Editing a minibinder against a bacterial ChrR-like cupin domain-containing protein

Target, ChrR-like cupin domain-containing protein: MVAAEQKGNPKTASKETSKATAAAEHKILGPSDLTWGDAPPGLPAGAKMAVLAGDPGKKGPFTVRLQAPDGYKVAPHMHPTAENITVISGTFHLGTGDKFDESAGHEMTAGSFAVMPAGMKHFAWTTGETVMQIHGFGPFQIVYVNPVDDPRNVPRK

Starting binder: QANERFTDRQLEYRLNQARIIYEALKDNPDIDDEQFEHLSDFVLEFFDEFLAQDNVDPELRERWLELIREFIAFYRRRRRR

Backbone model:
């Protein structure tokens, strides 16, 4: 059986396809299979992220889950690529515009879905512990309307 | 009010954000006109913030001016299509 190269057997194909076609990789994940880490530094502290498919830091399709505590807030921001949001559990509130305004939010419960087009300014907060699934085309970048709201940006005195 | 004084670190932060947006626009040529204008408005606002600053580090200033030239040429080409 050393023909090692069965038909279609450049054995490296599957490893390289994961880099080039991460969303096409065969994968079945239950909730307990997810690997949770800290959310990227562009998001406020306290959220966790699990990567389901692809790599949100690279070009290509990706799918991630974010877990945020009760009262988690993200200030007005936009993404350079479209963001597709599905609420898995909890309650996610989503508003559009360049000012945080809780009276303008749209309540999203489990099963709700939203698309934020590239460049659309929006803000969000949670009620109760909330899990969202985000998919799109990376790199997944966040640009805040006001620089002081970016956790990565610390003003110098 | 719109033109707050920025440190060189804050200006470099904005330059990196502007580059990110510009690269995304180049990588997505089929983006619709509304999204194109939304993203471009961010970049143009960042240019205005930079242009309002005095005494910017010379190397940082040159990096900004290079990006401005590149983006404006790109922006005009897209709008003439």
């Amino acid at each position: 059986m050393v023909a090692a190269e069965q038909k279609g057997n450049p054995k490296t194909a599957s490893k390289e396809t994961s880099k080039a076609t991460a969303a096409a990789e065969h994968k079945i994940l239950g909730p307990s299979d997810l690997t949770w880490g800290d959310a990227p530094p562009g998001l406020p502290a306290g959220a966790k992220m699990a990567v389901l498919a692809g790599d949100p830091g690279k070009k290509g399709p990706f799918t991630v889950r974010l877990q945020a505590p009760d009262g988690y807030k993200v200030a007005p921001h936009m993404h350079p690529t479209a963001e597709n949001i599905t609420v898995i559990s909890g309650t996610f509130h989503l508003g559009t515009g360049d000012k945080f305004d809780e009276s303008a939010g749209h309540e999203m419960t489990a099963g709700s879905f939203a698309v934020m087009p590239a460049g659309m300014k929006h803000f969000a907060w949670t009620t109760g512990e909330t899990v969202m699934q985000i998919h799109g085309f990376g790199p997944f970048q966040i640009v805040y309307v006001n620089p002081v709201d970016d956790p990565r940006n610390v003003p110098r005195k | 009010q719109a033109n707050e004084r920025f440190t060189d670190r804050q200006l470099e932060y904005r330059l990196n954000q502007a580059r990110i947006i510009y690269e995304a626009l180049k990588d997505n040529p089929d983006i619709d006109d509304e999204q194109f204008e939304h993203l471009s408005d961010f970049v143009l606002e960042f240019f205005d913030e930079f242009l309002a600053q005095d005494n910017v580090d010379p190397e940082l200033r040159e990096r900004w001016l290079e990006l401005i030239r590149e983006f404006i040429a790109f922006y005009r080409r897209r709008r003439r299509r």

All structures and outcomes here come from computation rather than measurement.

Problem 1. Binder H38, in helix 2, rests against target G119. What is the expected binding outcome of H38D relative to the starting design?

Solution. Likely comparable, so the start remains the running best. D38 makes no steady contact, binder Y13 leaves target N153, and binder Q35 loses its hydrogen bond to target A118. These contacts seem dispensable here.

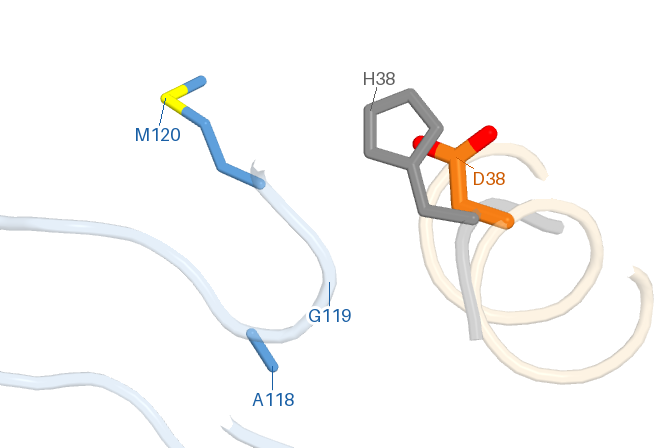
H38D near target A118, G119 and M120, with the old side chain gray, the new one orange and the target blue. Each close-up shows one of several predicted models, with close polar atoms joined by dashes; the text follows the consensus of the predictions, so the two can differ.

Problem 2. In binder helix 1, R9 touches target R156, Y13 hydrogen-bonds to target D150, and R14 meets target P147. Binder F46, in helix 2, touches target V143. Does R9Y+Y13H+R14L+F46L push predicted affinity up or down?

Solution. Down, and the edits are dropped. The model cannot place this variant reliably, and no single edit can be blamed.

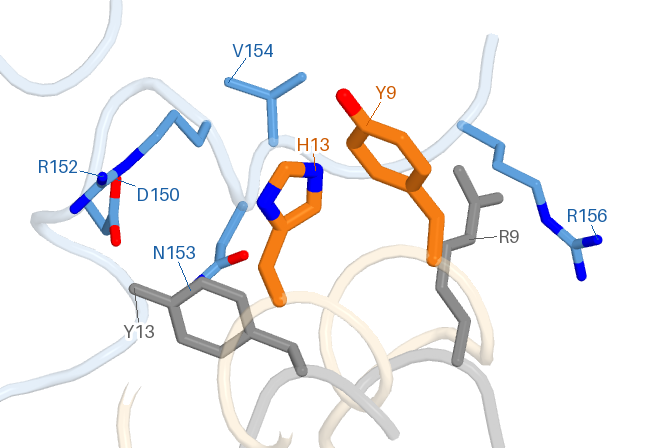
Y13H and R9Y near target D150, N153 and R156.

Problem 3. Binder Q10, in helix 1, only grazes target N153. Is the Q10F variant predicted to outperform the running best at binding?

Solution. No, it is predicted to underperform, and its placement is uncertain. A rigid aromatic ring may fit poorly where a flexible side chain sat.

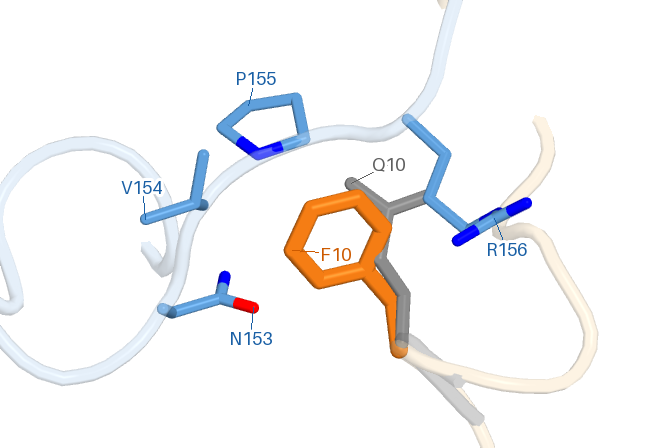
Q10F overlaid on the earlier design's pose, near target N153, P155 and R156.

Problem 4. Binder R5 sits in a loop with no lasting target contact. Would the binder be expected to bind better or worse after R5K?

Solution. Neither, it should be similar, and R5 stays. K5 also makes no steady contact, so trading one positive side chain for another probably matters little.

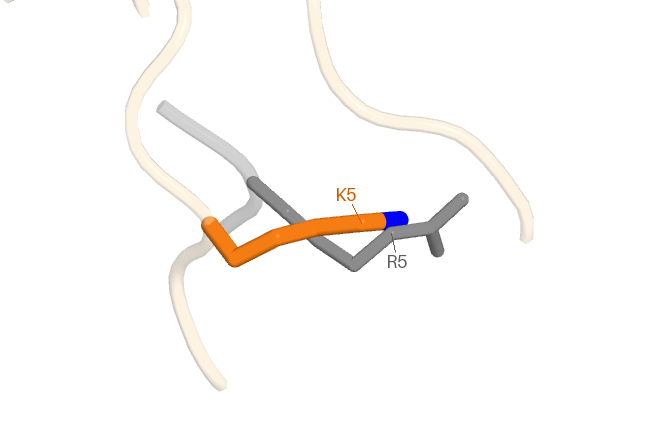
R5K, with no target residue close enough to draw.

Problem 5. Binder I20, in helix 1, lies against target Q141. Binder Q35, in helix 2, touches target P117 and hydrogen-bonds to the backbone of target A118. What binding outcome is expected of I20T+Q35L?

Solution. Likely impaired relative to the running best. No dependable complex emerges. Threonine offers less nonpolar surface and leucine's side chain cannot hydrogen-bond, so either edit could be responsible.

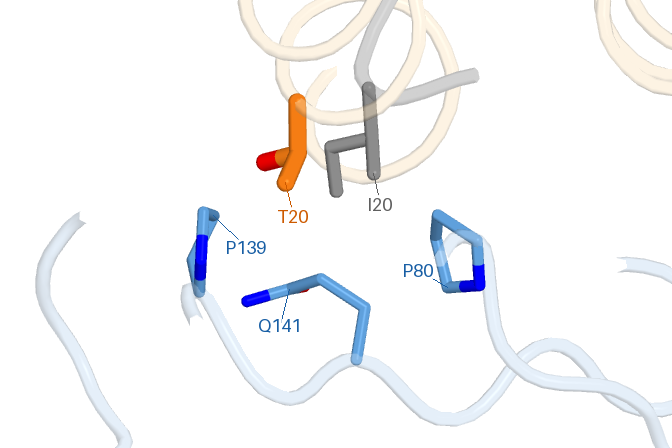
I20T near target P80, P139 and Q141.

Problem 6. Binder R14 leans on target P147 from helix 1. In your opinion, does R14W move predicted affinity up or down?

Solution. Down, with no well-defined bound position. Tryptophan can stack on proline, but its bulk may not suit a space occupied by slender, polar arginine.

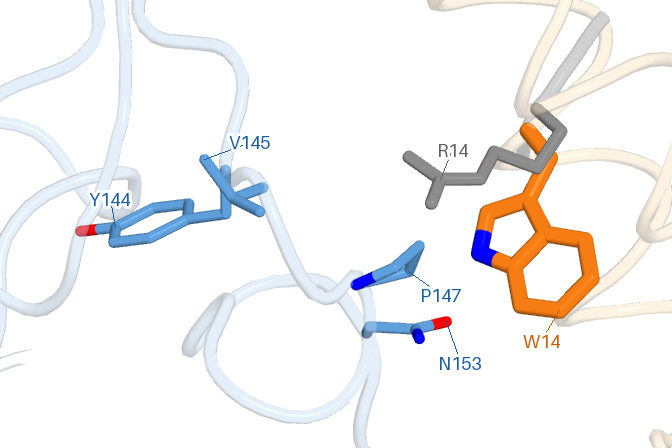
R14W near target Y144, V145 and P147.

Problem 7. Binder loop residue T7 brushes target R156. Binder Y13 contacts target D150 and N153, while binder R14 and H38 meet target P147 and G119, respectively. Does T7D+Y13H+R14Y+H38L outperform the running best in modelled binding?

Solution. No, it underperforms by a wide margin, and its contacts cannot be trusted. Replacing R14 is a recurring suspect, though this variant does not isolate it.

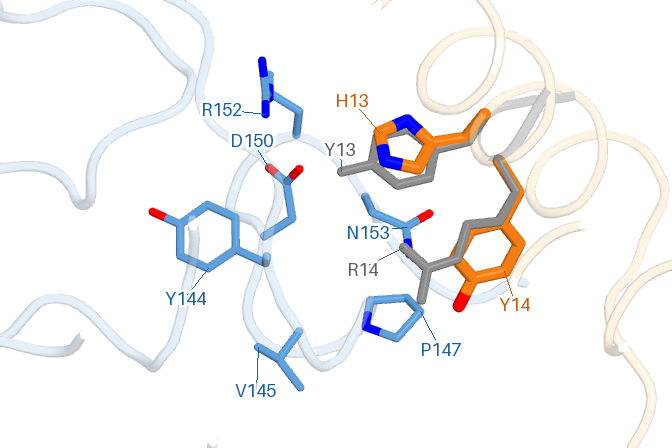
Y13H and R14Y overlaid on the earlier design's pose, near target P147, D150 and N153.

Problem 8. Binder loop residue F6 has no steady partner, and binder Q10 skims target N153. Binder Y13 hydrogen-bonds to target D150, and binder H38 touches target G119. Would predicted binding be better or worse after F6L+Q10M+Y13R+H38D?

Solution. Far better, and this becomes the running best. L6 and M10 both settle against target P147, with M10 also reaching target N153. R13 hydrogen-bonds to target N153 and the backbone of target R152, despite the like charges of the two arginines. D38 touches target G119. Binder I21 loses target V143, and binder Q35 loses its bond to target A118.

Nonpolar cover for the proline and the new hydrogen bonds plausibly explain the gain. H38D alone changed little, but the other edits cannot be separated.

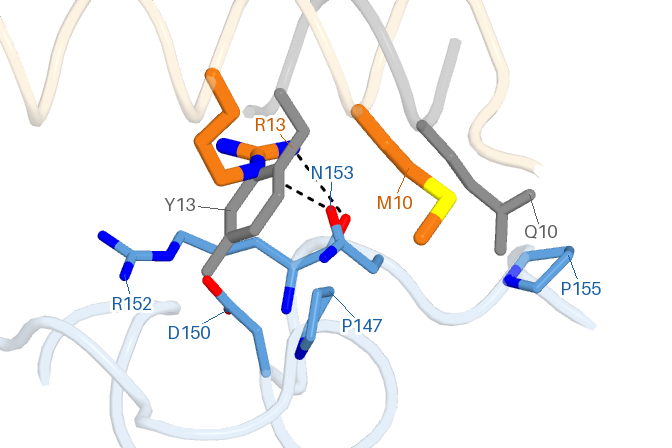
Y13R and Q10M near target P147, R152 and N153.

Problem 9. Binder R13 now hydrogen-bonds to target R152 and N153. Binder F42, in helix 2, nestles among target M78, K121, V143 and V145. What is the expected binding outcome of R13F+F42M?

Solution. Likely impaired. M42 keeps the same neighbours, and F13 touches target R152 and N153 without hydrogen bonds. Elsewhere, binder Q17 gains a hydrogen bond to the backbone of target I142, binder I21 regains target V143, and binder E45 forms a salt bridge with target K121. Losing the R13 bonds, the F42 ring or both apparently outweighs these additions.

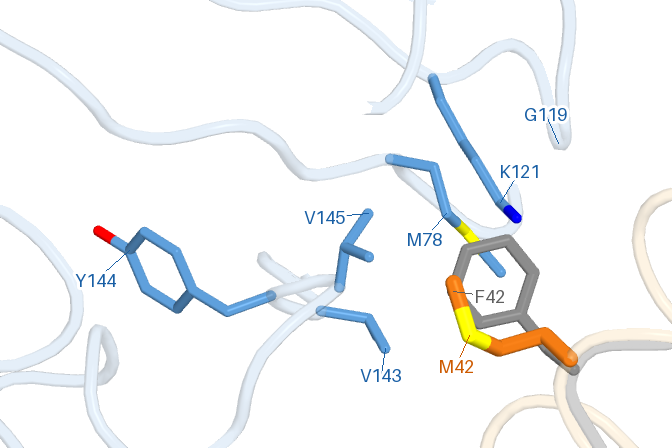
F42M near target M78, K121, V143 and V145.

Problem 10. Binder L6 and R14 touch target P147, and R14 now also hydrogen-bonds to the backbone of target Y144 and V145. Binder E23, in helix 1, has no steady contact, while L39, in helix 2, sits among target M78, P80, A118 and G119. Does L6Q+R14F+E23F+L39D push predicted affinity up or down?

Solution. Sharply down, without a credible docking position. Burying aspartate's charge in a largely nonpolar patch could be costly, as could losing the R14 bonds.

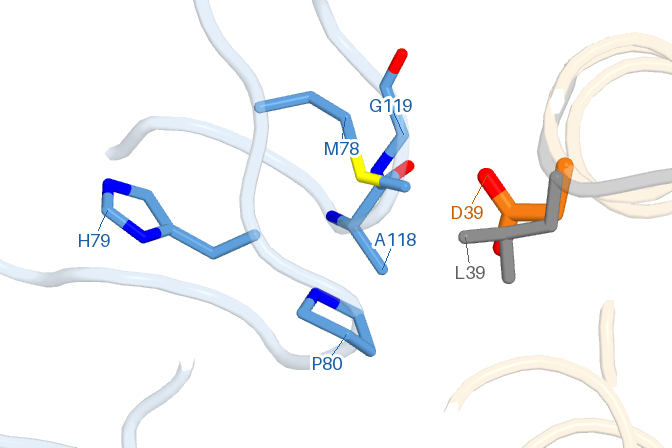
L39D overlaid on the earlier design's pose, near target M78, P80, A118 and G119.

Problem 11. Binder Q17, in helix 1, lies against target V143. Is the Q17L variant expected to bind better than the running best?

Solution. No, it is expected to bind far worse, and the model finds no settled arrangement. Leucine looks a natural partner for valine, so that contact does not explain the result. Glutamine's shape or polar tip may matter.

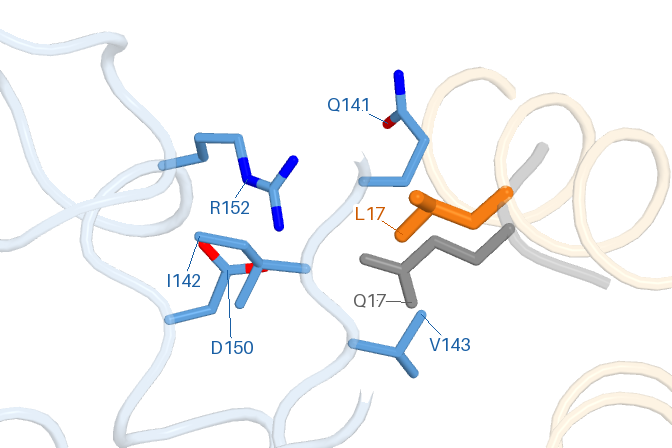
Q17L near target Q141, I142 and V143.

Problem 12. Binder Q17 meets target V143, and binder L39 covers the patch around target M78 and P80. Would modelled binding be better or worse after Q17R+L39I?

Solution. Far worse, with the placement unresolved. Arginine adds length and charge at an apparently sensitive position, while isoleucine branches closer to the backbone than leucine. Either could spoil the fit.

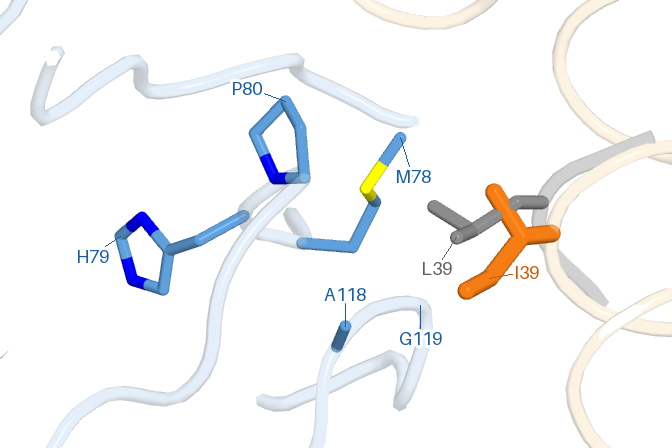
L39I overlaid on the earlier design's pose, near target M78, P80 and A118.

Problem 13. Binder I20 touches target P80 and Q141, while binder Q35 hardly reaches target P117 and A118. What binding outcome do you expect for I20F+Q35E?

Solution. Likely improved, and both edits join the running best. F20 spans target P80, P139 and Q141. E35 rests on target P117 and hydrogen-bonds to the backbone of target A118, while binder D27 loses its salt bridge to target K59. Aromatic rings suit prolines and carboxylates accept backbone hydrogen bonds, so both edits may contribute.

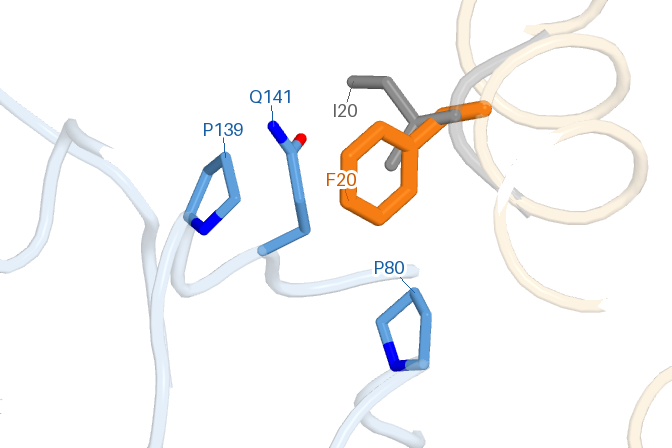
I20F near target P80, P139 and Q141.

Problem 14. Binder L6 touches target P147. Binder Q17, F42 and F46 gather around target V143, with F42 also meeting target M78, K121 and V145. Does L6I+Q17M+F42W+F46L send predicted affinity up or down?

Solution. Steeply down, leaving no reliable contacts to inspect. Removing Q17 or crowding position 42 with tryptophan might be the cause, but the edits are confounded.

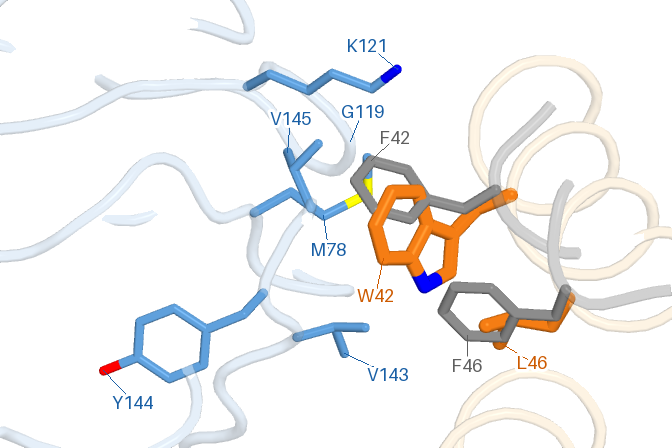
F42W and F46L near target M78, K121, V143 and V145.

Problem 15. Along binder helix 2, L39 and F42 share target M78, E45 forms a salt bridge with target K121, and E49 touches target P147. Is L39A+F42Q+E45D+E49Y predicted to outperform the running best?

Solution. No, it falls far short, and its bound position is unclear. Shrinking L39 and making F42 polar probably strip away nonpolar packing, though the other edits may also hurt.

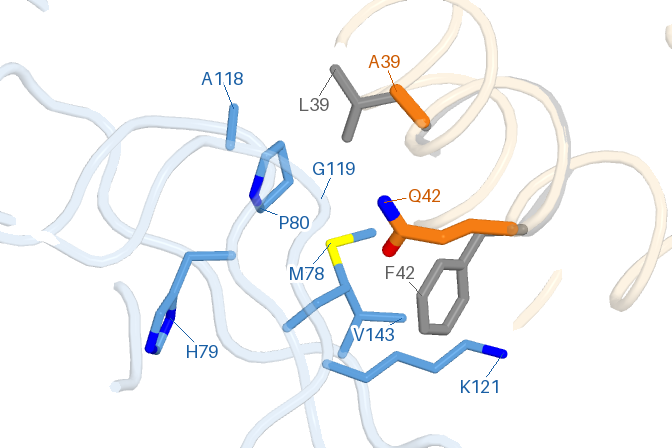
F42Q and L39A overlaid on the earlier design's pose, near target M78, P80, K121 and V143.

Problem 16. In binder helix 1, R13 hydrogen-bonds to target R152 and N153, and R14 to target Y144 and V145. Binder Q17 touches target V143, and binder I21 meets target M78 and P80. Would predicted binding be better or worse after R13W+R14W+Q17N+I21S?

Solution. Much worse, with no convincing complex. Both hydrogen-bonding arginines are replaced and the other side chains shorten, so several losses may add up.

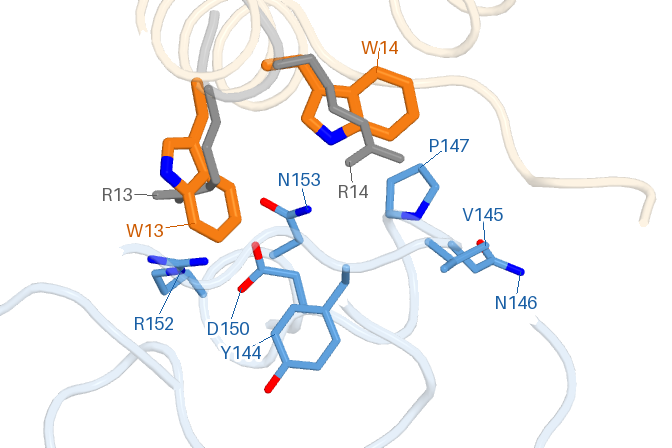
R13W and R14W overlaid on the earlier design's pose, near target Y144, V145, R152 and N153.

Problem 17. Binder R14 bonds to the backbone of target Y144 and V145, and binder F42 sits among target M78, K121, V143 and V145. What is the expected binding outcome of R14L+F42Y?

Solution. Likely greatly impaired, and the variant cannot be placed with confidence. Leucine cannot reproduce arginine's hydrogen bonds, and tyrosine's hydroxyl may be unwelcome among mostly nonpolar neighbours.

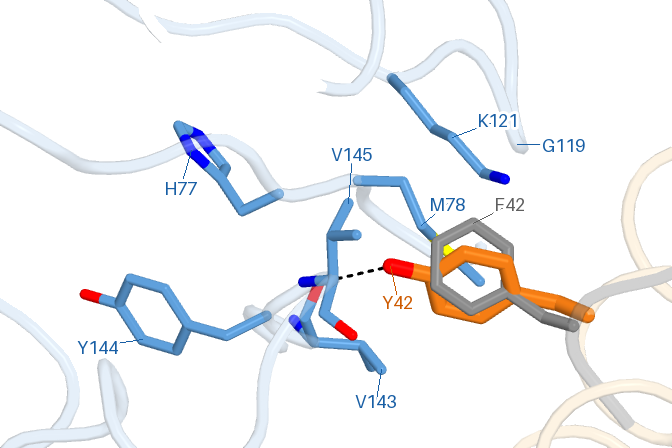
F42Y near target M78, K121, V143 and V145.

Problem 18. Binder F46 touches target V143 from helix 2. Does F46L alone push predicted affinity up or down?

Solution. Up, and the edit is kept. L46 has no steady target contact, while binder E35 gains packing against target A118. The contacts do not clearly explain the improvement, though a smaller side chain might let the helices settle differently. The earlier losses in variants containing F46L may therefore reflect their other edits.

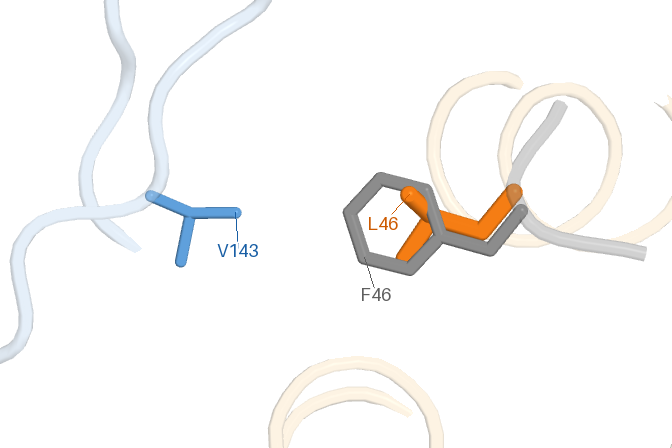
F46L near target V143.

The best design overall carries F6L+Q10M+Y13R+I20F+Q35E+H38D+F46L. It has a confidently modelled interface and is predicted to bind far better than the start.

Final binder: QANERLTDRMLERRLNQARFIYEALKDNPDIDDEEFEDLSDFVLELFDEFLAQDNVDPELRERWLELIREFIAFYRRRRRR

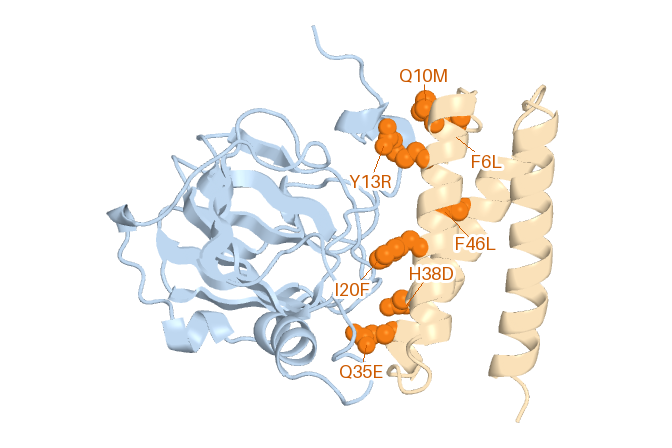
The final complex, with the target pale blue, the binder pale orange and side chains that differ from the start as orange spheres.

The predictions favor a binder that combines nonpolar packing with hydrogen bonds to the target's backbone. Around target P147, they favor nonpolar, nonaromatic side chains such as binder L6 and M10. Nearby, binder R13 bonds to target R152 and N153, and binder R14 to target Y144 and V145. Glutamine is preferred at binder position 17, beside target V143.

Around target M78, P80 and V143, the favored binder residues are hydrophobic F20, I21, L39 and F42. Acidic binder E35 and E45 complement the backbone of target A118 and the charge of target K121, respectively. Leucine is preferred to phenylalanine at binder position 46, while positions 5 and 38 tolerate the single edits tried.

The clearest things to avoid in the binder, each tested alone, are phenylalanine at 10, tryptophan at 14 and especially leucine at 17. Every variant replacing binder R13, L39 or F42 is also predicted to bind worse, although that evidence comes only from combined edits.